The target is a nitroreductase from Micrococcales: MRTANRVSIQLYRRTGGKVASSAKGLPVLLITVRGRRTGRLHTVPVVYLEHDGGLLVFGSAGGASVEPAWFRNVRSSGRVQIEVGQERYDADADVADDDRRDRLWHDVVLPRAPFFASYQVRAAGRTIPVALLTPVRP

The starting binder is an 83-residue minibinder: NEEEIFPKMMAKILAVFIDLQEEFGFDIDEDDFLREVKKEAREVLKESGYSEEQIESFMKFFEELIKEVKEEEESEDVDDDDD

Co-folded model of the target and the binder:
């Protein structure tokens, strides 16, 4: 999936972050995070939801049984760069604990993005994590 | 208006990438995934009313982009992002 990811990043940047005719009705951002072992920067496109002045992102990987590496790197770093449309900025990444994650999931995520319910079923044995990205003041 | 056609096609293909990635997760072979993306891309562009000439021109560009990315990867250290 390395090639597919890089191609999608190229398309994202050339469109100014515009997505047409789906992404399951959600907007997309690019998240850049430093790898916890290599120190290399990794960029991935992910869907997001606006919430409380920040952006919610999800370590869902389509319901894969293993949490995606980019999200594990987010846990380790706590700081990311985001690209939303044509805007790029740093953000603090706050990975919700179990209680907050469950409240966000039930009260915010599922009402707005019900397809995540099937991802949670598919994820078998892990709770899909949620992180809130908050812009860092200049 | 040609200035708006090219970006609109890219935006539709980006949606195809994201939707198929969520449908398959990371459990599909990458060559198979890219093949499905190309197949769906042609259908989405055809349904959007682009001419066969426009679609083939774009798909040629898209094929070249995939090829260029693969060539760059072959020249790099292949360590993954799951460190």
């Amino acid at each position: 999936m390395r090639t597919a990811n890089r191609v999608s990043i190229q398309l994202y940047r050339r469109t100014g972050g515009k997505v047409a005719s789906s992404a399951k009705g959600l907007p997309v951002l690019l998240i850049t995070v430093r790898g916890r072992r290599t120190g290399r920067l990794h960029t991935v496109p992910v869907v997001y939801l606006e919430h409380d002045g920040g952006l919610l992102v999800f370590g869902s990987a389509g319901g894969a049984s293993v949490e995606p590496a980019w999200f594990r790197n987010v846990r380790s770093s706590g700081r990311v760069q985001i690209e939303v449309g044509q805007e790029r900025y740093d953000a603090d990444a706050d990975v919700a604990d179990d209680d907050r994650r469950d409240r966000l999931w039930h009260d915010v995520v599922l009402p707005r993005a019900p397809f995540f319910a099937s991802y949670q079923v598919r994820a078998a044995g892990r709770t899909i994590p949620v992180a809130l990205l908050t812009p860092v003041r200049p | 208006n040609e200035e708006e056609i090219f970006p609109k096609m890219m935006a539709k293909i980006l949606a195809v990438f994201i939707d198929l990635q969520e449908e398959f997760g990371f459990d599909i072979d990458e060559d198979d995934f890219l093949r499905e993306v190309k197949k769906e891309a042609r259908e989405v562009l055809k349904e959007s009313g682009y001419s066969e000439e426009q679609i083939e021109s774009f798909m040629k560009f898209f094929e070249e982009l995939i090829k260029e990315v693969k060539e760059e990867e072959e020249s790099e250290d292949v360590d993954d992002d799951d460190d």

The site centers on the target's N-terminal helix, with M1, T3 and A4 at its start, a largely nonpolar face around V7, L11 and Y12, and positive charges at R2 and R6. The binder's first helix also reaches the target loop from V19 to K24 and, farther on, Y119, while its acidic tail lies by target R36 and R37. Every structure and every effect on binding here comes from computer prediction, not measurement.

Each step is compared with the incumbent, the best design so far, initially the starting binder. Swaps always refer to binder residues, and swaps made together cannot be judged separately.

Step 1. What does I13Y/I18V/D83S do? I13 touches target L11, I18 touches target A23, V28 and P45, and D83 hydrogen-bonds to target R37 through backbone.

Prediction: The design ranks lower. Y13 still meets L11, but V18 keeps only V28 and S83 loses the bond. The shorter valine may leave its hydrophobic patch underfilled.

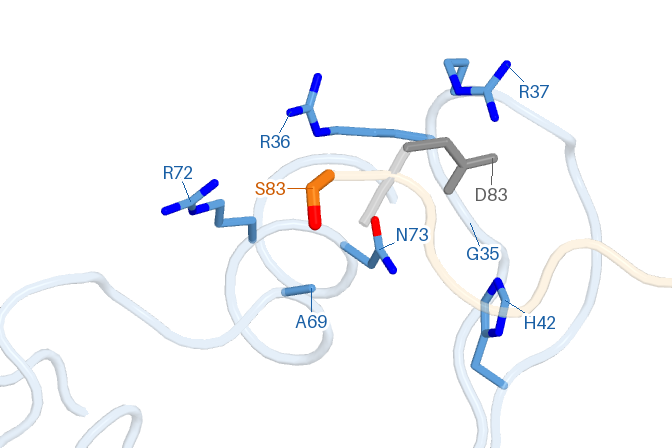
D83S near target R36, R37 and R72, with the old side chain gray, the new one orange and target residues blue. Each close-up shows one of several predicted models, with close polar atoms joined by dashes; the description keeps to bonds found in a majority of the models.

Step 2. How does F62W/V69Y fare? F62 rests on target V7, and V69 on target T3, R6 and V7.

Prediction: The modelled interface deteriorates. W62 keeps V7 and Y69 hydrogen-bonds to target Q10, but binder F17 and L65 lose hydrophobic contacts. The larger rings may disturb neighboring packing.

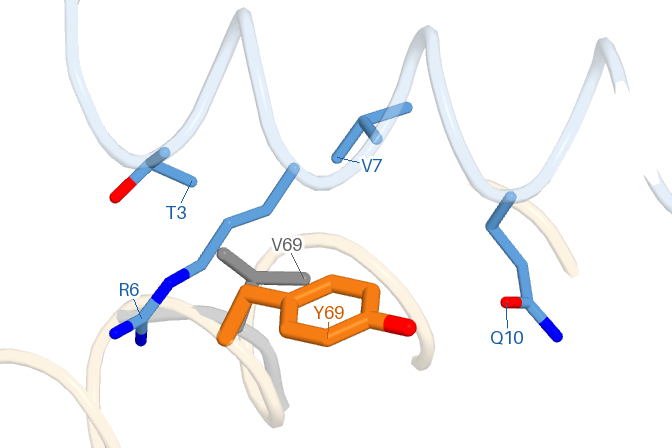
V69Y beside target T3, R6, V7 and Q10.

Step 3. What follows from L14A/L65I? L14 sits among target S8, L11, Y12 and V19, while L65 meets target V7 and Q10.

Prediction: The pair is expected to hurt. A14 reaches only L11 and V19, and I65 shifts to target R14. Alanine is probably too small for this pocket.

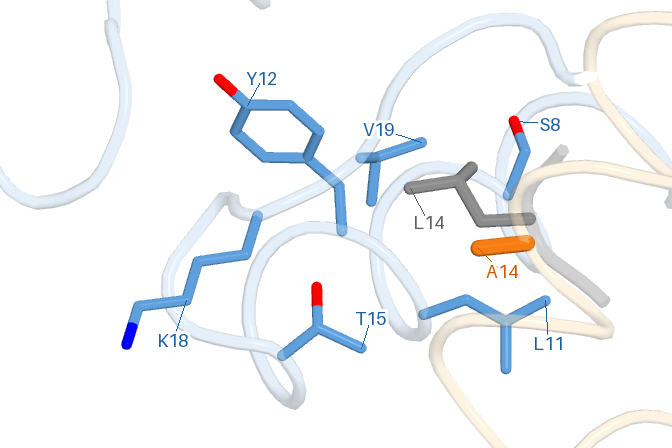
L14A among target S8, L11, Y12 and V19.

Step 4. What about F17Y/I66V? F17 covers target A4, V7, S8 and L11; I66 only grazes target T3 and V7.

Prediction: This binder is predicted to bind more weakly. V66 touches V7, while Y17 hydrogen-bonds to the A4 backbone but loses V7 and L11. Accommodating the hydroxyl may cost nonpolar contact.

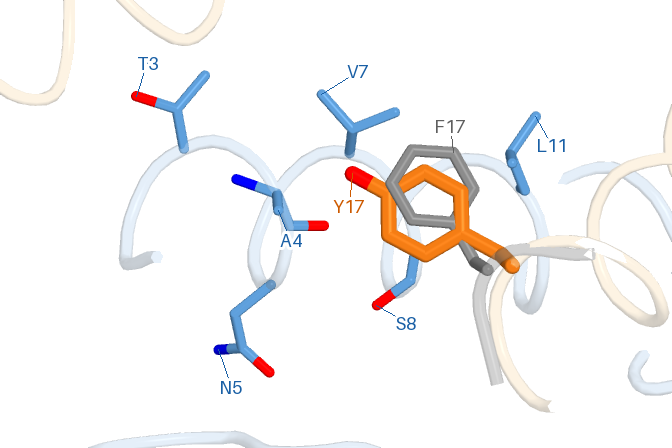
F17Y beside target A4, V7, S8 and L11.

Step 5. Where does L14F/K70H land? L14 occupies the pocket by target L11 and Y12, and K70 leans on target T3.

Prediction: It ranks about level, and the incumbent stays. F14 trades target V19 for A20 and V28, and H70 hydrogen-bonds to T3. The pocket seems to tolerate a nonpolar ring.

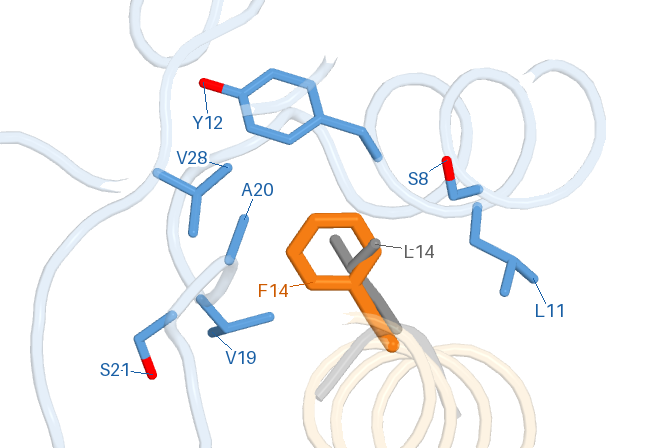
L14F among target L11, Y12, A20 and V28.

Step 6. What happens with L14Y/K70Q, at the same positions facing target Y12 and T3?

Prediction: The design ranks far lower. Y14 touches the same residues as F14 did, Q70 scarcely reaches T3, and binder I13 and F17 lose target L11. The contacts hardly explain so large a drop, though burying a hydroxyl could be costly.

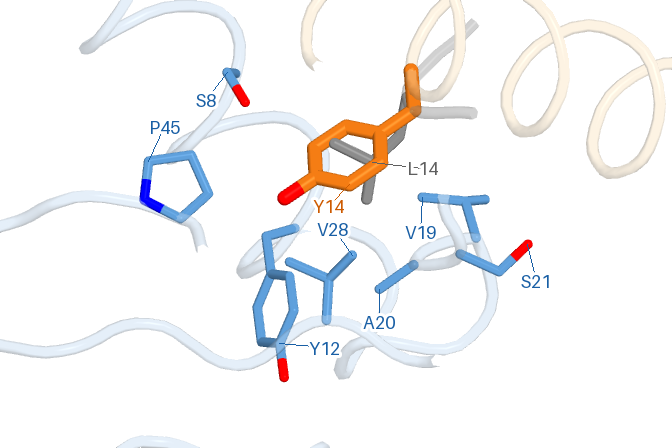
L14Y among target S8, Y12, A20 and V28.

Step 7. How does E23M/E73S/V78L compare? E23 has a backbone hydrogen bond with target R122. E73 touches target R2, hydrogen-bonds to T3 and forms a salt bridge with R6, while V78 brushes R2.

Prediction: The ranking is essentially unchanged, so the swaps are not kept. M23 and L78 find no lasting partner, and S73 only hydrogen-bonds to R6. A new salt bridge from binder D81 to R2 may offset the losses.

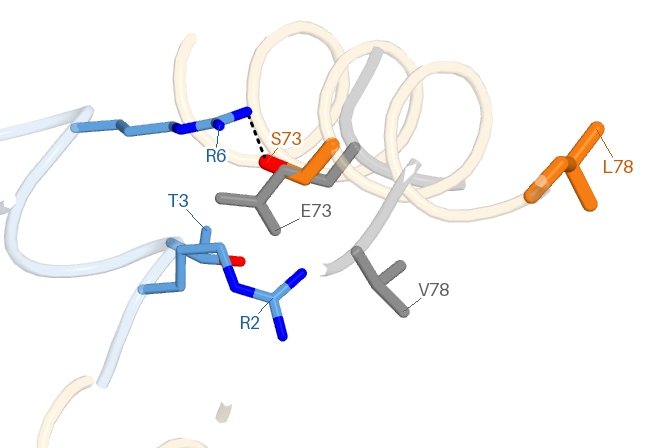
E73S and V78L near target R2, T3 and R6, with the old binder overlaid on the new pose.

Step 8. What does E22D/F33L bring? E22 lies against target Y119 and hydrogen-bonds to it; F33 covers target M1 and A4.

Prediction: The swaps are predicted to destabilize the complex. D22 retains just a backbone bond to Y119, and L33 just M1. Both smaller side chains probably fall short of their partners.

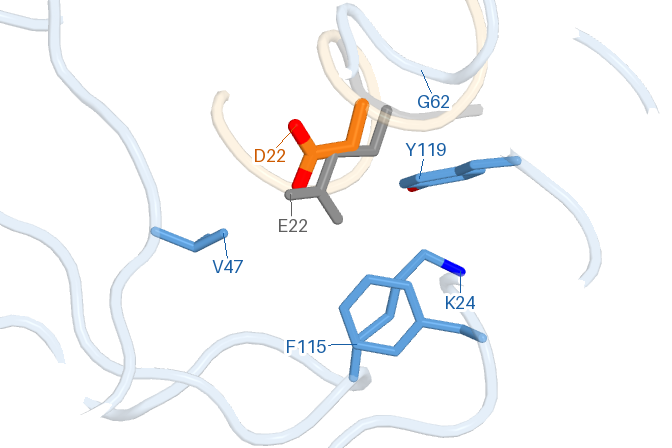
E22D near target V47, F115 and Y119.

Step 9. What is the effect of A15S/F26Q? A15 touches target S22, and F26 touches target A61.

Prediction: There is little change, and the incumbent remains. S15 hydrogen-bonds to the backbone of target A20 and S21, while Q26 largely leaves A61. Gain and loss may cancel.

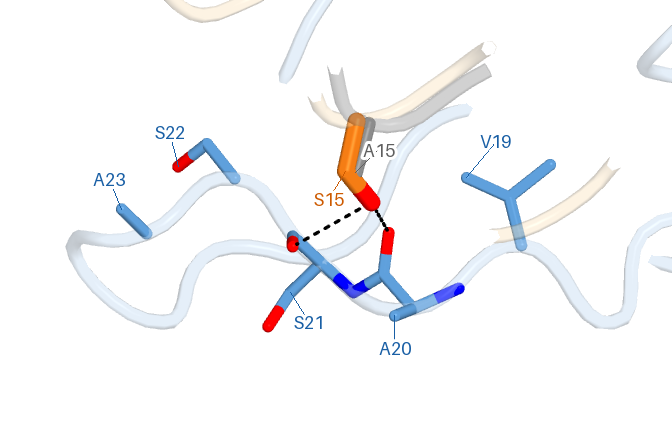
A15S beside target A20, S21 and S22.

Step 10. How does V69E/E72V do? V69 contacts target T3, R6 and V7, whereas E72 has no consistent partner.

Prediction: The design ranks higher and becomes the incumbent. E69 lies along target R6, V7 and Q10 and forms a salt bridge with R6, which V72 also touches. Together they plausibly suit both the arginine's charged tip and its hydrocarbon stem.

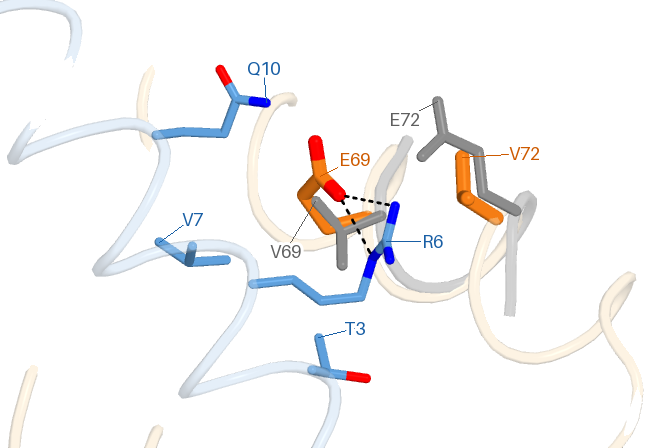
V69E and E72V beside target R6, V7 and Q10.

Step 11. What comes of P7Y/L14Y? P7 just skims target T15, and L14 fills the pocket by target Y12.

Prediction: The modelled interface deteriorates. Y7 touches T15 and bonds to its backbone, and Y14 adds target V28. However, binder A11 and K12 lose their hydrogen bonds to target A20 and S21, so the added bulk may displace that loop.

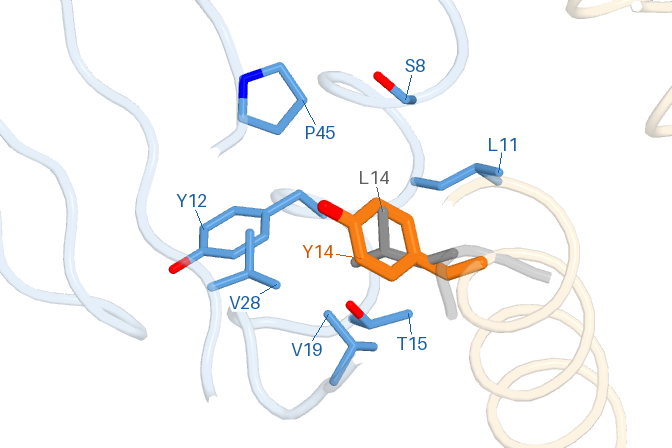
L14Y among target L11, Y12, V19 and V28.

Step 12. What about A11G/A15V? A11 touches target K18 and shares a backbone hydrogen bond with target A20; A15 meets target S22.

Prediction: Weaker binding is predicted. V15 keeps S22, but G11 loses both partners. Glycine removes a methyl group and may also loosen the helix.

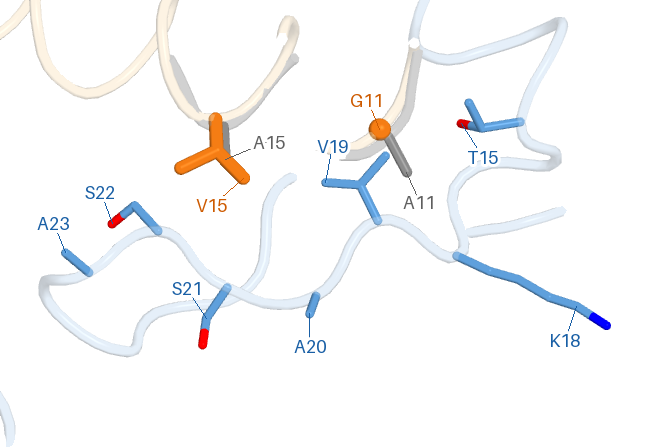
A15V and A11G along target K18, A20 and S22.

Step 13. How does E30R/V78A fare? E30 hydrogen-bonds to the target backbone from M1 to A4, and V78 brushes target R2.

Prediction: It ranks far lower. A78 gains a backbone bond to R2, but R30 merely touches target T3. An acid can cap the exposed NH groups and partial positive charge at the start of a helix, which arginine probably cannot do here.

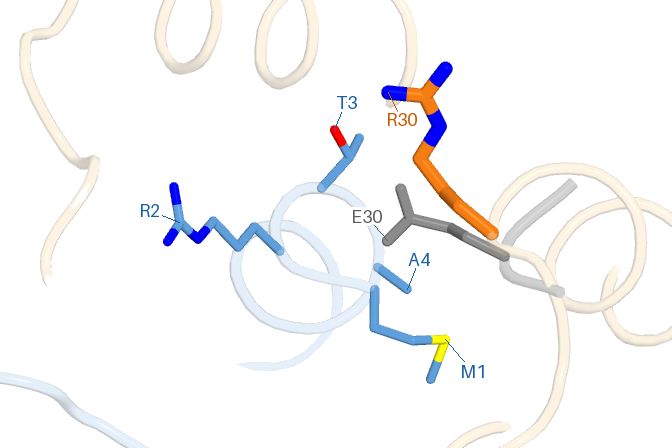
E30R beside target M1, R2, T3 and A4.

Step 14. What does E30R/D80E do? E30 caps the target helix, while D80 has only a glancing contact with target R2.

Prediction: The pair is expected to hurt badly. R30 again loses the capping bonds, and E80 remains peripheral. A large drop with either companion swap points to E30R as the likely cause.

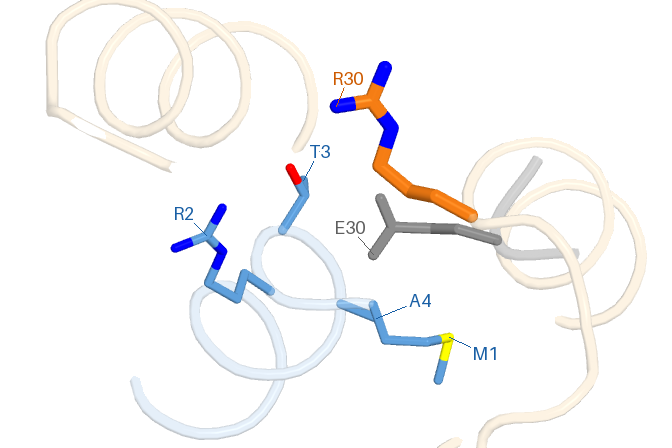
E30R next to target residues M1 through A4.

Step 15. Where does F33L/E69D/D82E land? F33 covers target M1 and A4, E69 pairs with target R6, and D82 grazes target A69.

Prediction: The complex is predicted to be strongly destabilized. L33 again loses A4, D69 loses the salt bridge, and E82 only skims target R37. Aspartate has the same charge as glutamate but may lack the reach.

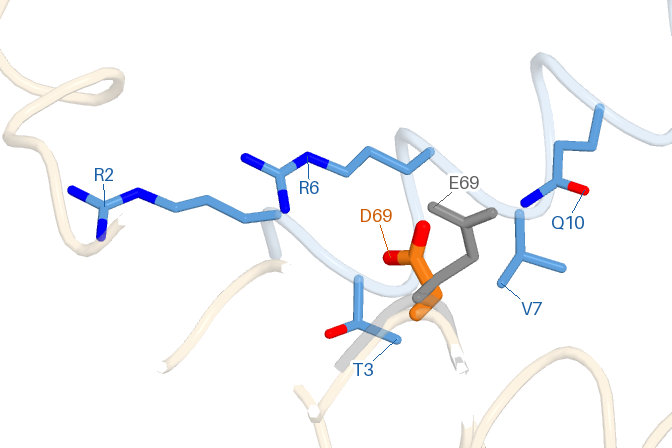
E69D near target T3, R6, V7 and Q10.

Step 16. What follows from F17M/D82N? F17 spans target A4, V7, S8 and L11, and D82 lies loosely by target A69.

Prediction: This design is predicted to bind more tightly and takes over as incumbent. M17 touches A4 and V7, and binder L65 picks up L11. N82 meets target R37 and makes a backbone bond with R36, while binder D80 gains a salt bridge to target R2. Flexible methionine may ease packing, or the better-anchored tail may be responsible.

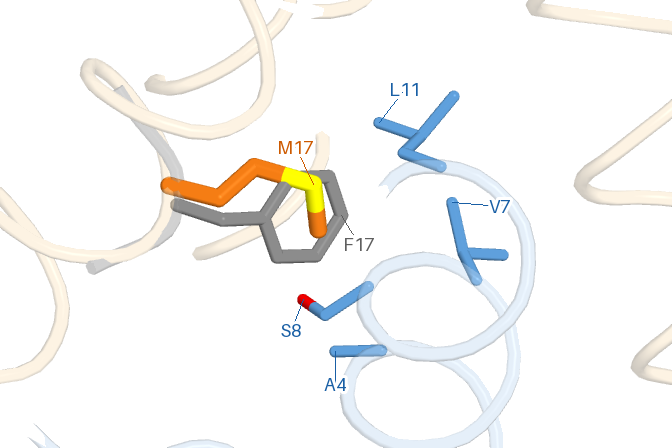
F17M beside target A4, V7, S8 and L11.

Step 17. How does I18V/E23K/F24Y compare? I18 touches target V28 and P45, E23 has its backbone bond with target R122, and F24 has no regular target contact.

Prediction: It ranks lower. V18 loses P45, as in step 1, and neither K23 nor Y24 holds a partner. The repeat suggests that isoleucine's extra carbon matters.

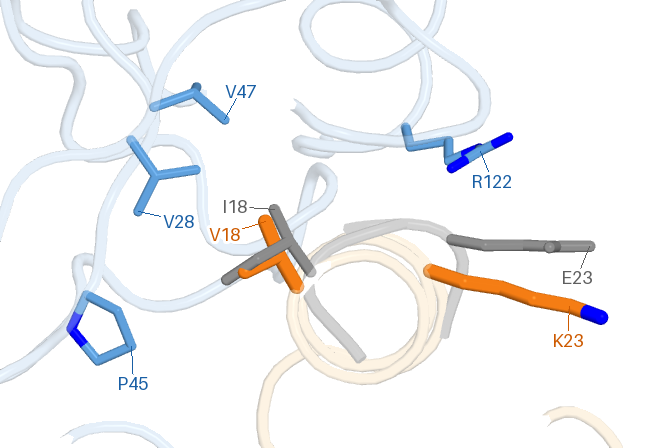
I18V and E23K near target V28, P45 and R122.

Step 18. What happens with E22M/E30D/E64K? E22 now only rests on target Y119, E30 caps the target helix, and E64 makes no persistent contact.

Prediction: The modelled interface improves, making this the incumbent. M22 nestles among target V47, F115, F116 and Y119, a hydrophobic patch that probably suits it better than an acid. D30 preserves the cap through the T3 and A4 backbone and also bonds to the T3 side chain. K64 stays unengaged.

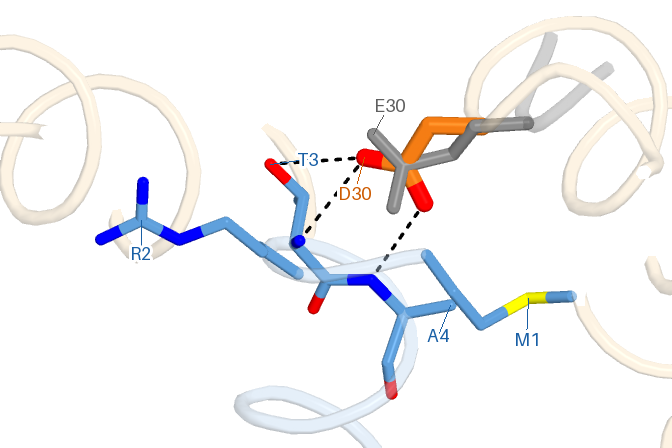
E30D beside target M1, R2, T3 and A4.

Step 19. What does L14T/E69R do? L14 sits among target S8, L11, Y12 and V19, and E69 forms its salt bridge with target R6.

Prediction: Much weaker binding is expected. T14 loses S8, and R69 loses the salt bridge and target Q10. A smaller, polar residue in the pocket and a positive charge beside R6 are both plausible causes.

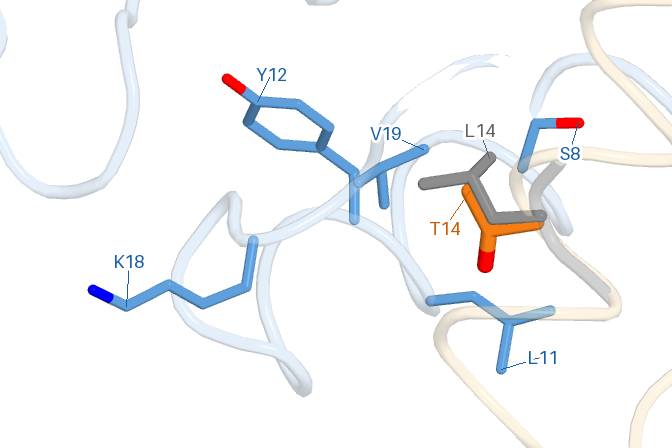
L14T among target S8, L11, Y12 and V19.

The best design is the one from step 18. It carries F17M/E22M/E30D/E64K/V69E/E72V/D82N, ranks far higher than the start and has a confidently predicted interface.

Its sequence is: NEEEIFPKMMAKILAVMIDLQMEFGFDIDDDDFLREVKKEAREVLKESGYSEEQIESFMKFFEKLIKEEKEVEESEDVDDDND

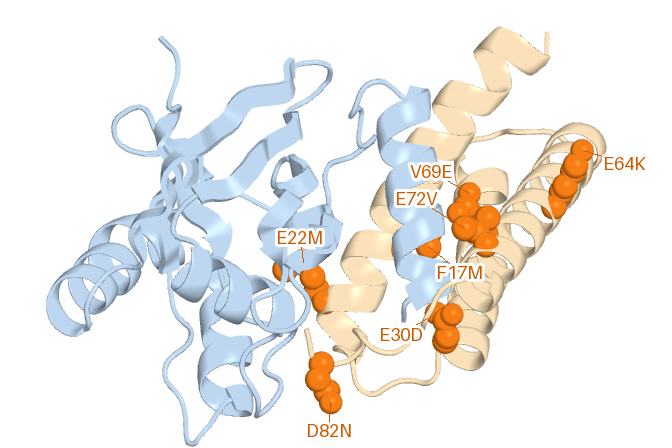
The final complex, with the target pale blue, the binder pale orange and side chains that differ from the start as orange spheres.

The predictions favor a nonpolar core on the binder's first helix: leucine or perhaps phenylalanine at 14 by target L11 and Y12, methionine at 17 over target A4 and V7, isoleucine at 18 against target V28 and P45, and methionine at 22 by target F115, F116 and Y119. They also favor keeping binder A11 close to target A20, and binder F33 over target M1 and A4.

Around that core, they favor acids facing the target's positive features: aspartate or glutamate at 30 to cap the helix, glutamate at 69 with valine at 72 against target R6, and an acidic tail near target R2. Although most evidence comes from combined swaps, the predictions argue against arginine at 30 or 69, tyrosine at 14 or 17, and smaller side chains at 11, 14, 18 or 33.